# Designing a nanobody against MraZ

The target is the bacterial transcriptional regulator MraZ.

Target sequence: MFLGEVRHVLDEKGRIVIPSRFRPALKDGLCITRGFDNALFIFPMEEWIKIDAKLRTSRMADKELRKFMRFWYSGAVQDGLDSQGRLLIPRNLREYAMIDREIVIIGVSNRLEIWSAELWDKYSGDSKEFYRTLGEALNDIDI

Starting nanobody, numbered sequentially along the chain: EVQLVESGGGVVQPGGSLRLSCVASRILIRFFSMAWYRQTPGNQRDWLATIFSDGVAIYADSVKGRFTVSRDNAKNTVYLQMNSLRPEDTALYYCRDQGFGYWGQGTLVTVSS

Folding the sequences together gives this model.
């Protein structure tokens, strides 16, 4: 289970250091791909296999779903952490995510997400406004 | 071929309102952030608003409080509600898919007395 938020900087070669608390779940390999909203998703290989199985049972006759799946899989890279816990982010993924140097890594239960720090700050920026909007959405699910 | 088609532009008096639409074809917008930009002659396109796939919206300071972006994924459409319009809002307005980076052709908004 991935939780929390950590700020990092890409090194000159486009690598990030994965926080040590996240590394055990990634020890058997990972997949990094283009996520929603110009974020990158990192899945443990075990989790990636589950997601792949779900997507393959989708109705493939839907042209728009096929276009999305091509977008998803063509950007996907299977990889692992190096001996220093680093992961190379390929240039095409850095371009999609609009990453210059500063990033935020967030845990989202079954995956990590990598955001440009600038985009993440805009997305989450006004904490009062964000929490107000969330509170309105949660009213319908009675928590 | 992916197409984004803006509509709803027109001539309006200062203080008035307009609602722009952007209808997408051959792309499902539910998977992507969508954005609005505007452009005046001789200038670069200025970012106005982004609506994320989950409905969170962010705005440029110049339009915050006056403009509201929304999406209807079932209609594959993004909207820009523009209130309290000013002469400086006169521009060609474009929508953009933030995933693949496609642009629409634009719709003209003119704010004048």
């Amino acid at each position: 289970m991935f939780l929390g938020e950590v700020r990092h900087v890409l090194d000159e070669k486009g690598r990030i250091v994965i926080p040590s608390r996240f590394r055990p779940a990634l020890k058997d390999g990972l997949c990094i791909t283009r996520g929603f909203d110009n974020a990158l998703f990192i899945f443990p290989m075990e989790e990636w296999i589950k997601i792949d199985a779900k997507l393959r049972t989708s109705r493939m006759a839907d042209k728009e779903l096929r276009k999305f799946m091509r977008f998803w899989y063509s950007g996907a890279v299977q990889d692992g952490l190096d001996s220093q816990g680093r992961l190379l982010i390929p240039r095409n993924l850095r371009e999609y995510a609009m990453i210059d140097r500063e990033i935020v890594i967030i845990g989202v239960s079954n995956r990590l997400e990598i955001w440009s720090a600038e985009l993440w700050d805009k997305y989450s920026g006004d904490s009062k406004e964000f929490y107000r909007t969330l509170g309105e959405a949660l009213n319908d699910i009675d928590i | 071929e992916v197409q984004l088609v803006e509509s709803g532009g027109g001539v309006v008096q200062p203080g008035g309102s307009l609602r722009l639409s952007c209808v997408a074809s051959r792309i499902l917008i539910r998977f992507f952030s969508m954005a609005w930009y505007r452009q005046t002659p001789g200038n670069q396109r200025d970012w106005l608003a982004t609506i994320f796939s989950d409905g969170v919206a962010i705005y440029a300071d110049s339009v915050k409080g006056r403009f509201t972006v929304s999406r209807d994924n079932a209609k594959n459409t993004v909207y820009l509600q523009m209130n309290s319009l000013r002469p400086e809002d006169t521009a060609l307005y474009y929508c953009r898919d933030q995933g693949f980076g496609y642009w629409g052709q634009g719709t003209l908004v003119t704010v004048s007395s």

All structures and effects on binding described here come from computation, and none has been measured.

## CDR1 and CDR2 around the target's D37

The first candidate, S33Y with S53R, is predicted to bind far more weakly. In the parent, S33 in CDR1 and S53 in CDR2 both hydrogen-bond to the target's D37 through side chain and backbone. The candidate has no reliable pose. Small hydroxyl groups suit a nearby carboxylate, and the bulky replacements may crowd it.

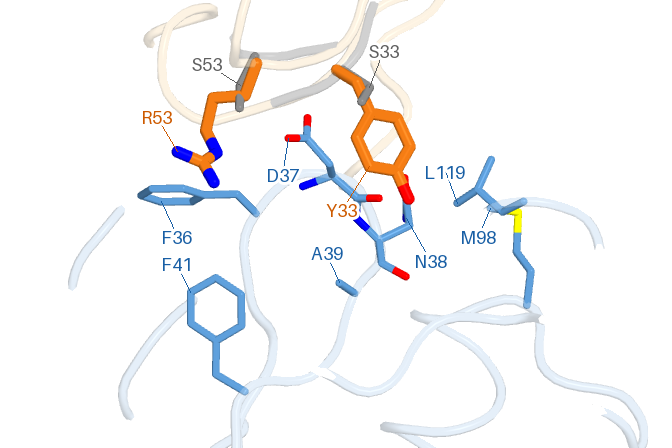
S33Y and S53R laid onto the parent's pose near target F36, D37 and N38, with old side chains gray, new ones orange and target residues blue. Each close-up shows one of several predicted models, with close polar atoms joined by dashes; the description keeps to bonds found in a majority of the models.

Pairing F52I with I58Y, both in CDR2, sharply reduces predicted binding. The parent's F52 rests against the target's D37, W115, L119 and Y123, while its I58 touches target K122. No dependable pose emerges. Isoleucine may be a poor substitute for a flat ring, though either swap could be responsible.

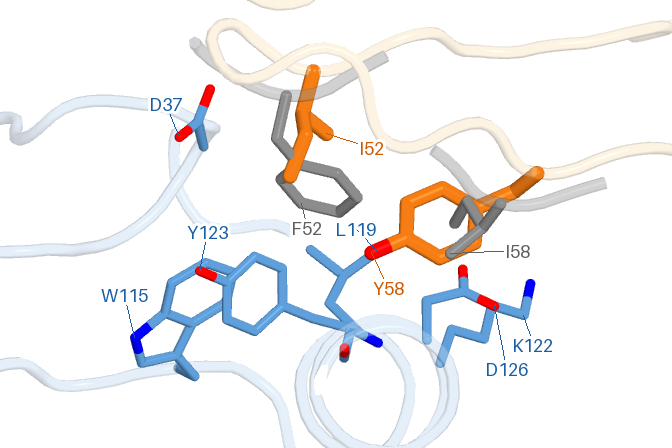
F52I and I58Y with target D37, W115, L119, K122 and Y123.

F32M with F52L is strongly disfavored by the calculation. It removes the CDR1 ring that meets target F71 along with the ring at 52, and the placement becomes uncertain. Both replacements are hydrophobic, which suggests that shape matters at one or both positions.

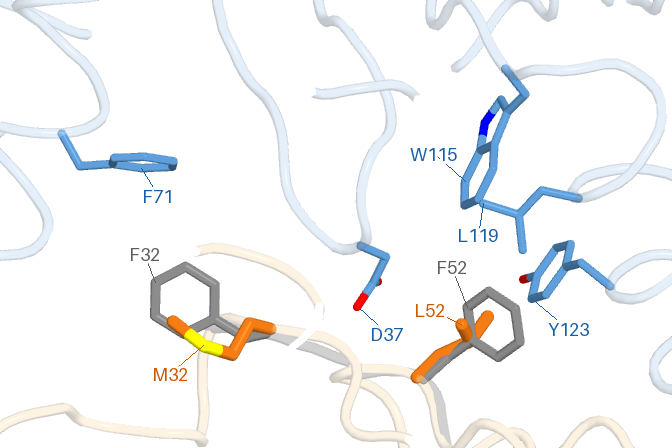
F32M and F52L near target F71, W115, L119 and Y123.

With L28F and V56I, predicted binding is essentially unchanged. In CDR1, L28 touches target E64, and F28 extends that contact to D62 and L65. In CDR2, I56 leans on target Y123 just as valine does. A larger nonpolar surface may have little to offer the acidic D62 and E64. The parent stays.

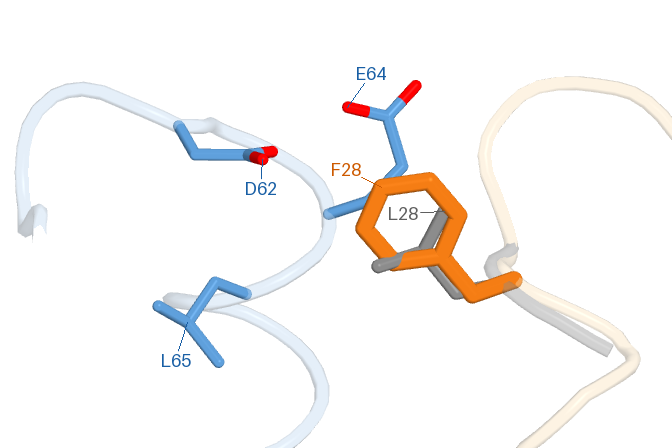
L28F beside target D62, E64 and L65.

The modelled interface deteriorates badly with S33V and D54F. Valine lacks the hydroxyl that S33 offers target D37, and phenylalanine cannot reproduce the hydrogen bond from CDR2's D54 to target Y123. Losing these polar groups is a plausible cause, but there is no trustworthy pose to check.

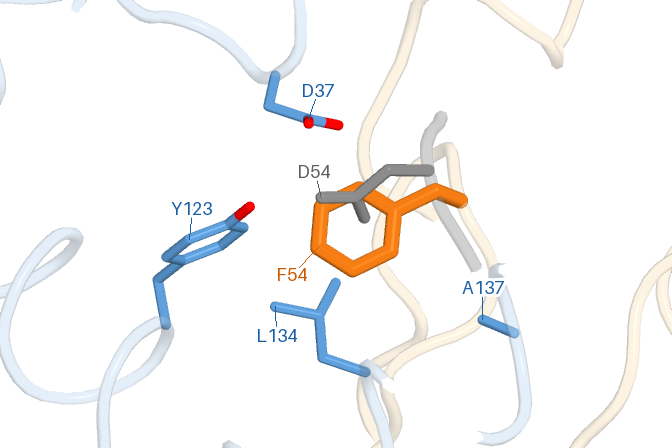
D54F with target D37, Y123, L134 and A137.

F52H, on its own, is predicted to bind much more weakly. The candidate has no convincing pose, and this time the loss belongs to one swap. Histidine keeps a ring, but a smaller, more polar one that probably suits the target's W115, L119 and Y123 less well.

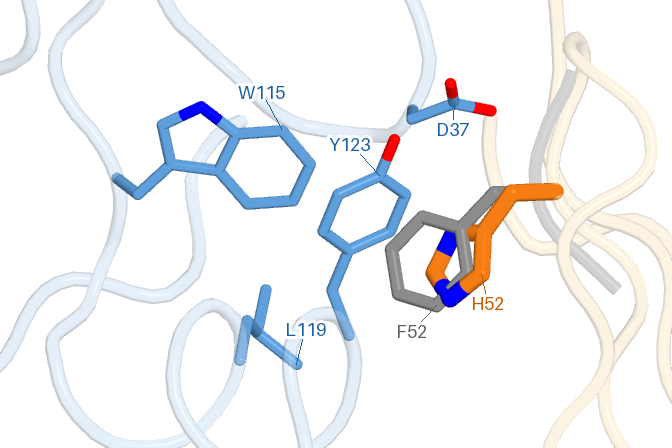
F52H among target D37, W115, L119 and Y123.

For S33A with F100V, predicted binding is reduced. A33 keeps the backbone hydrogen bond to target D37 but loses the side-chain one. In CDR3, F100 lies against target K67 and F71, whereas V100 finds no lasting contact. The nanobody shifts, picking up contacts with target D37, Y96 and F130 while its Q98 loses a backbone hydrogen bond to target N38. The gains apparently do not cover the losses.

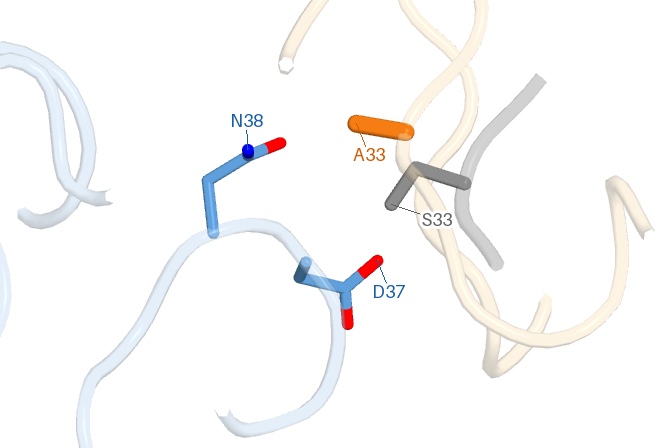
S33A next to target D37 and N38.

The calculation disfavors S33L with S53T. Threonine retains a hydroxyl at 53, but leucine at 33 has none for target D37, and the pose is unresolved. Every candidate so far that replaces S33 loses ground, although always with a second swap present.

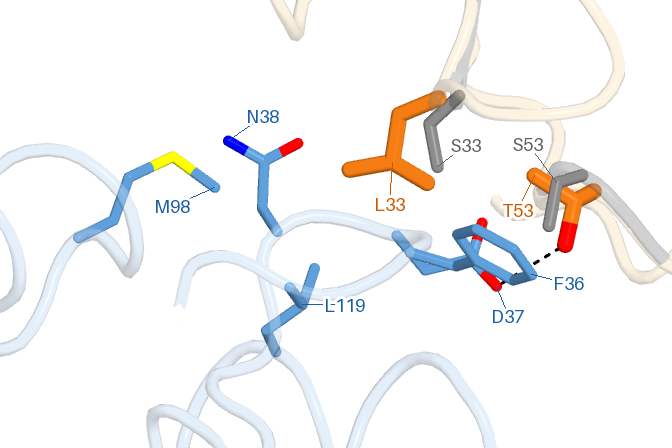
S33L and S53T near target F36, D37 and N38.

## The acidic patch and the Y123 surface

L28G with V56I is predicted to bind more tightly. G28 only grazes target E64, and I56 still rests on target Y123. The nanobody's R30 now forms salt bridges with target D62 and E64, although its F31 loses contact with target F36 and its S33 loses the backbone bond to D37.

This candidate differs from L28F with V56I only at 28, so glycine accounts for its edge over that pair. Removing the side chain may give R30 the room or loop flexibility to reach the acids. Both swaps enter the new parent.

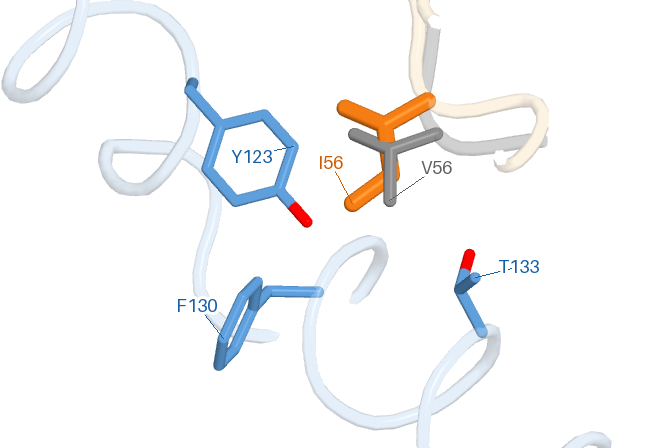
V56I with target Y123, F130 and T133.

## The loops facing F71 and Y96

Combining I27L in CDR1 with G99V in CDR3 greatly reduces predicted binding. Position 27 remains at the margin, near target K67. G99 scarcely reaches target F71 and Y96, while V99 presses against both. Some other contacts appear, but the nanobody loses R30's salt bridge to target D62 and F100's packing on K67. The added bulk may displace more useful interactions.

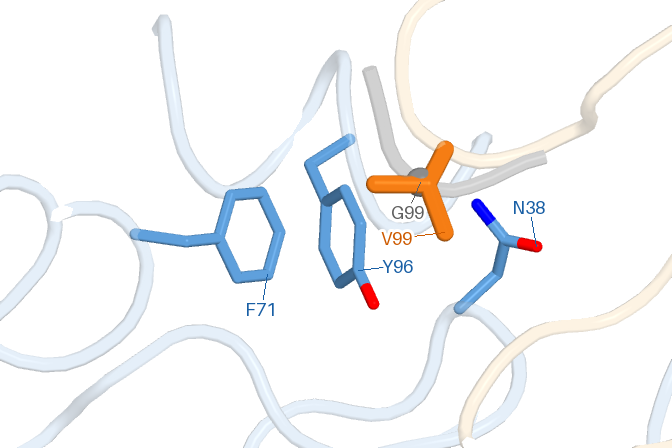
G99V near target N38, F71 and Y96.

F52R with G99S is heavily disfavored by the calculation. Arginine puts a flexible, charged chain into the largely hydrophobic site of F52, and serine adds a side chain near target F71 and Y96. The pose is too uncertain to interpret, but the result agrees with the other replacements of F52.

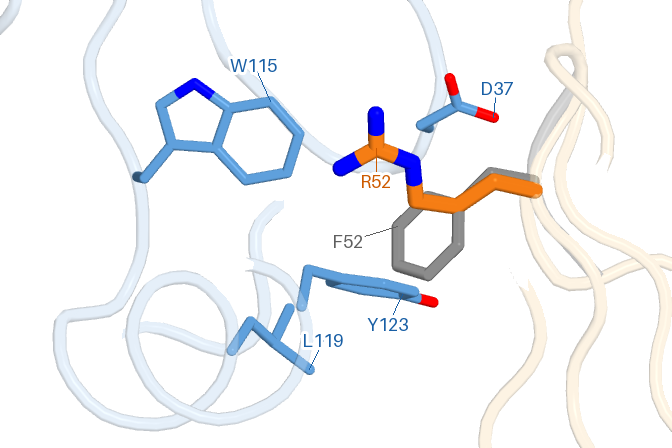
F52R with target D37, W115, L119 and Y123.

With I58M and G99Y, the modelled interface deteriorates markedly. M58 reaches target L119 as well as K122, and Y99 fills space against target F71 and Y96. However, R30 loses its salt bridges, and F31 trades target F68 for F36. As with V99, extra packing coincides with losses in CDR1, suggesting that the parent's fit depends on glycine at 99.

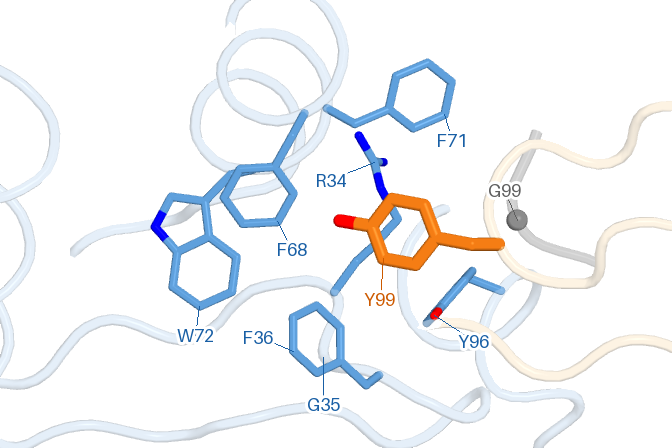
G99Y among target F36, F68, F71, W72 and Y96.

## CDR2 beside F36 and D37

S53L alone improves predicted binding. Leucine gives up serine's side-chain hydrogen bond to target D37, keeps the backbone one, and packs against F36 and D37. The nanobody's D54 also no longer sits close to the like-charged D37. Hydrophobic contact and reduced repulsion probably outweigh the lost bond, so the earlier S53R and S53T pairs cannot be read as a need for serine here. L53 joins the parent.

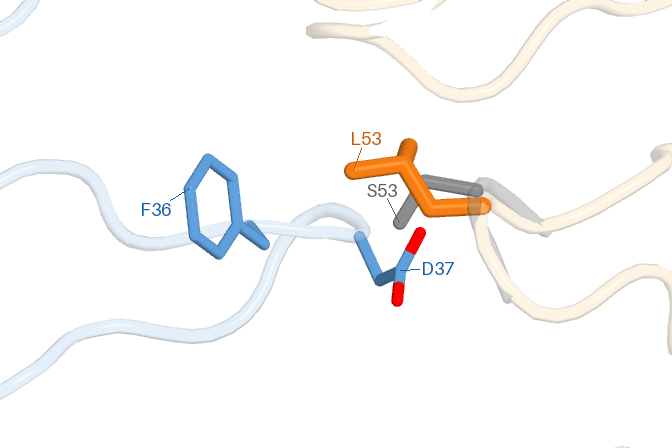
S53L against target F36 and D37.

## The loops around K67

R26Y leaves predicted binding about where it is. At this CDR1 position, arginine and tyrosine alike only brush target K67, so the side chain seems to contribute little. The parent keeps R26.

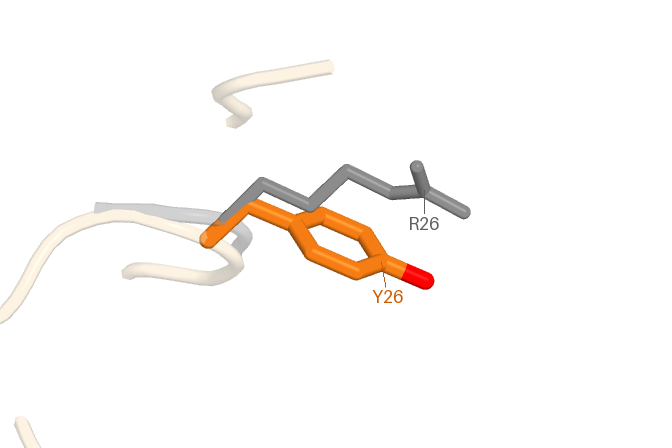
R26Y, with no target residue close enough to be drawn.

Q98K with F100W, both in CDR3, is predicted to bind more tightly. K98 preserves glutamine's hydrogen bond to target N38, which runs through the backbone. W100 keeps the contacts with target K67 and F71 and adds R70. The nanobody's Y102 gains a hydrogen bond to K67, while its I27 loses contact there. Tryptophan's broad ring plausibly suits the long lysine and arginine chains, but the two swaps share the credit, and both are kept.

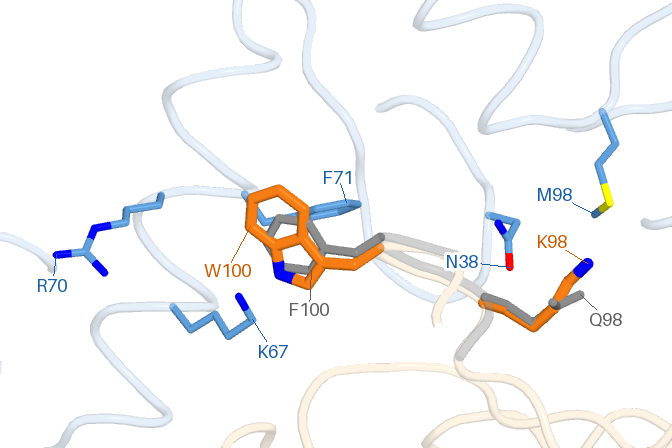
Q98K and F100W with target N38, K67, R70 and F71.

## What MraZ wants from a binder

The best design carries L28G, S53L, V56I, Q98K and F100W. It has a confidently modelled interface and is predicted to bind far more tightly than the starting nanobody.

Final sequence: EVQLVESGGGVVQPGGSLRLSCVASRIGIRFFSMAWYRQTPGNQRDWLATIFLDGIAIYADSVKGRFTVSRDNAKNTVYLQMNSLRPEDTALYYCRDKGWGYWGQGTLVTVSS

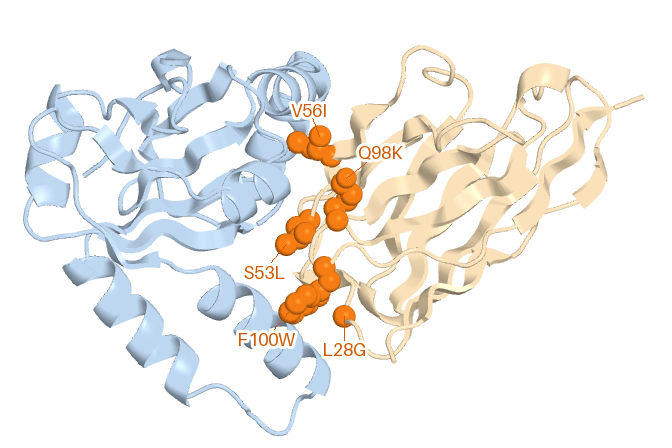
The final complex, with MraZ pale blue, the nanobody pale orange and side chains that differ from the start as orange spheres.

The predictions favor aromatic rings on the target's helices: F31 and F32 around target F68 and F71, F52 against L119 and Y123, and tryptophan at 100 across K67, R70 and F71. The evidence is firmest for F52, where even histidine alone is costly. Aliphatic side chains fill in around them, with L53 on target F36, I56 on Y123 and I58 on K122.

Among polar contacts, the calculation favors designs with serine at 33 for target D37, aspartate at 54 for Y123, and a backbone hydrogen bond from 98 to N38. It also favors glycine at 28, apparently because R30 can then pair with target D62 and E64.

The predictions argue against replacing F52 or S33, shrinking 100, or giving 99 a side chain, although most of that evidence comes from paired swaps. Added contact appears to help only when it leaves the surrounding salt bridges and packing intact.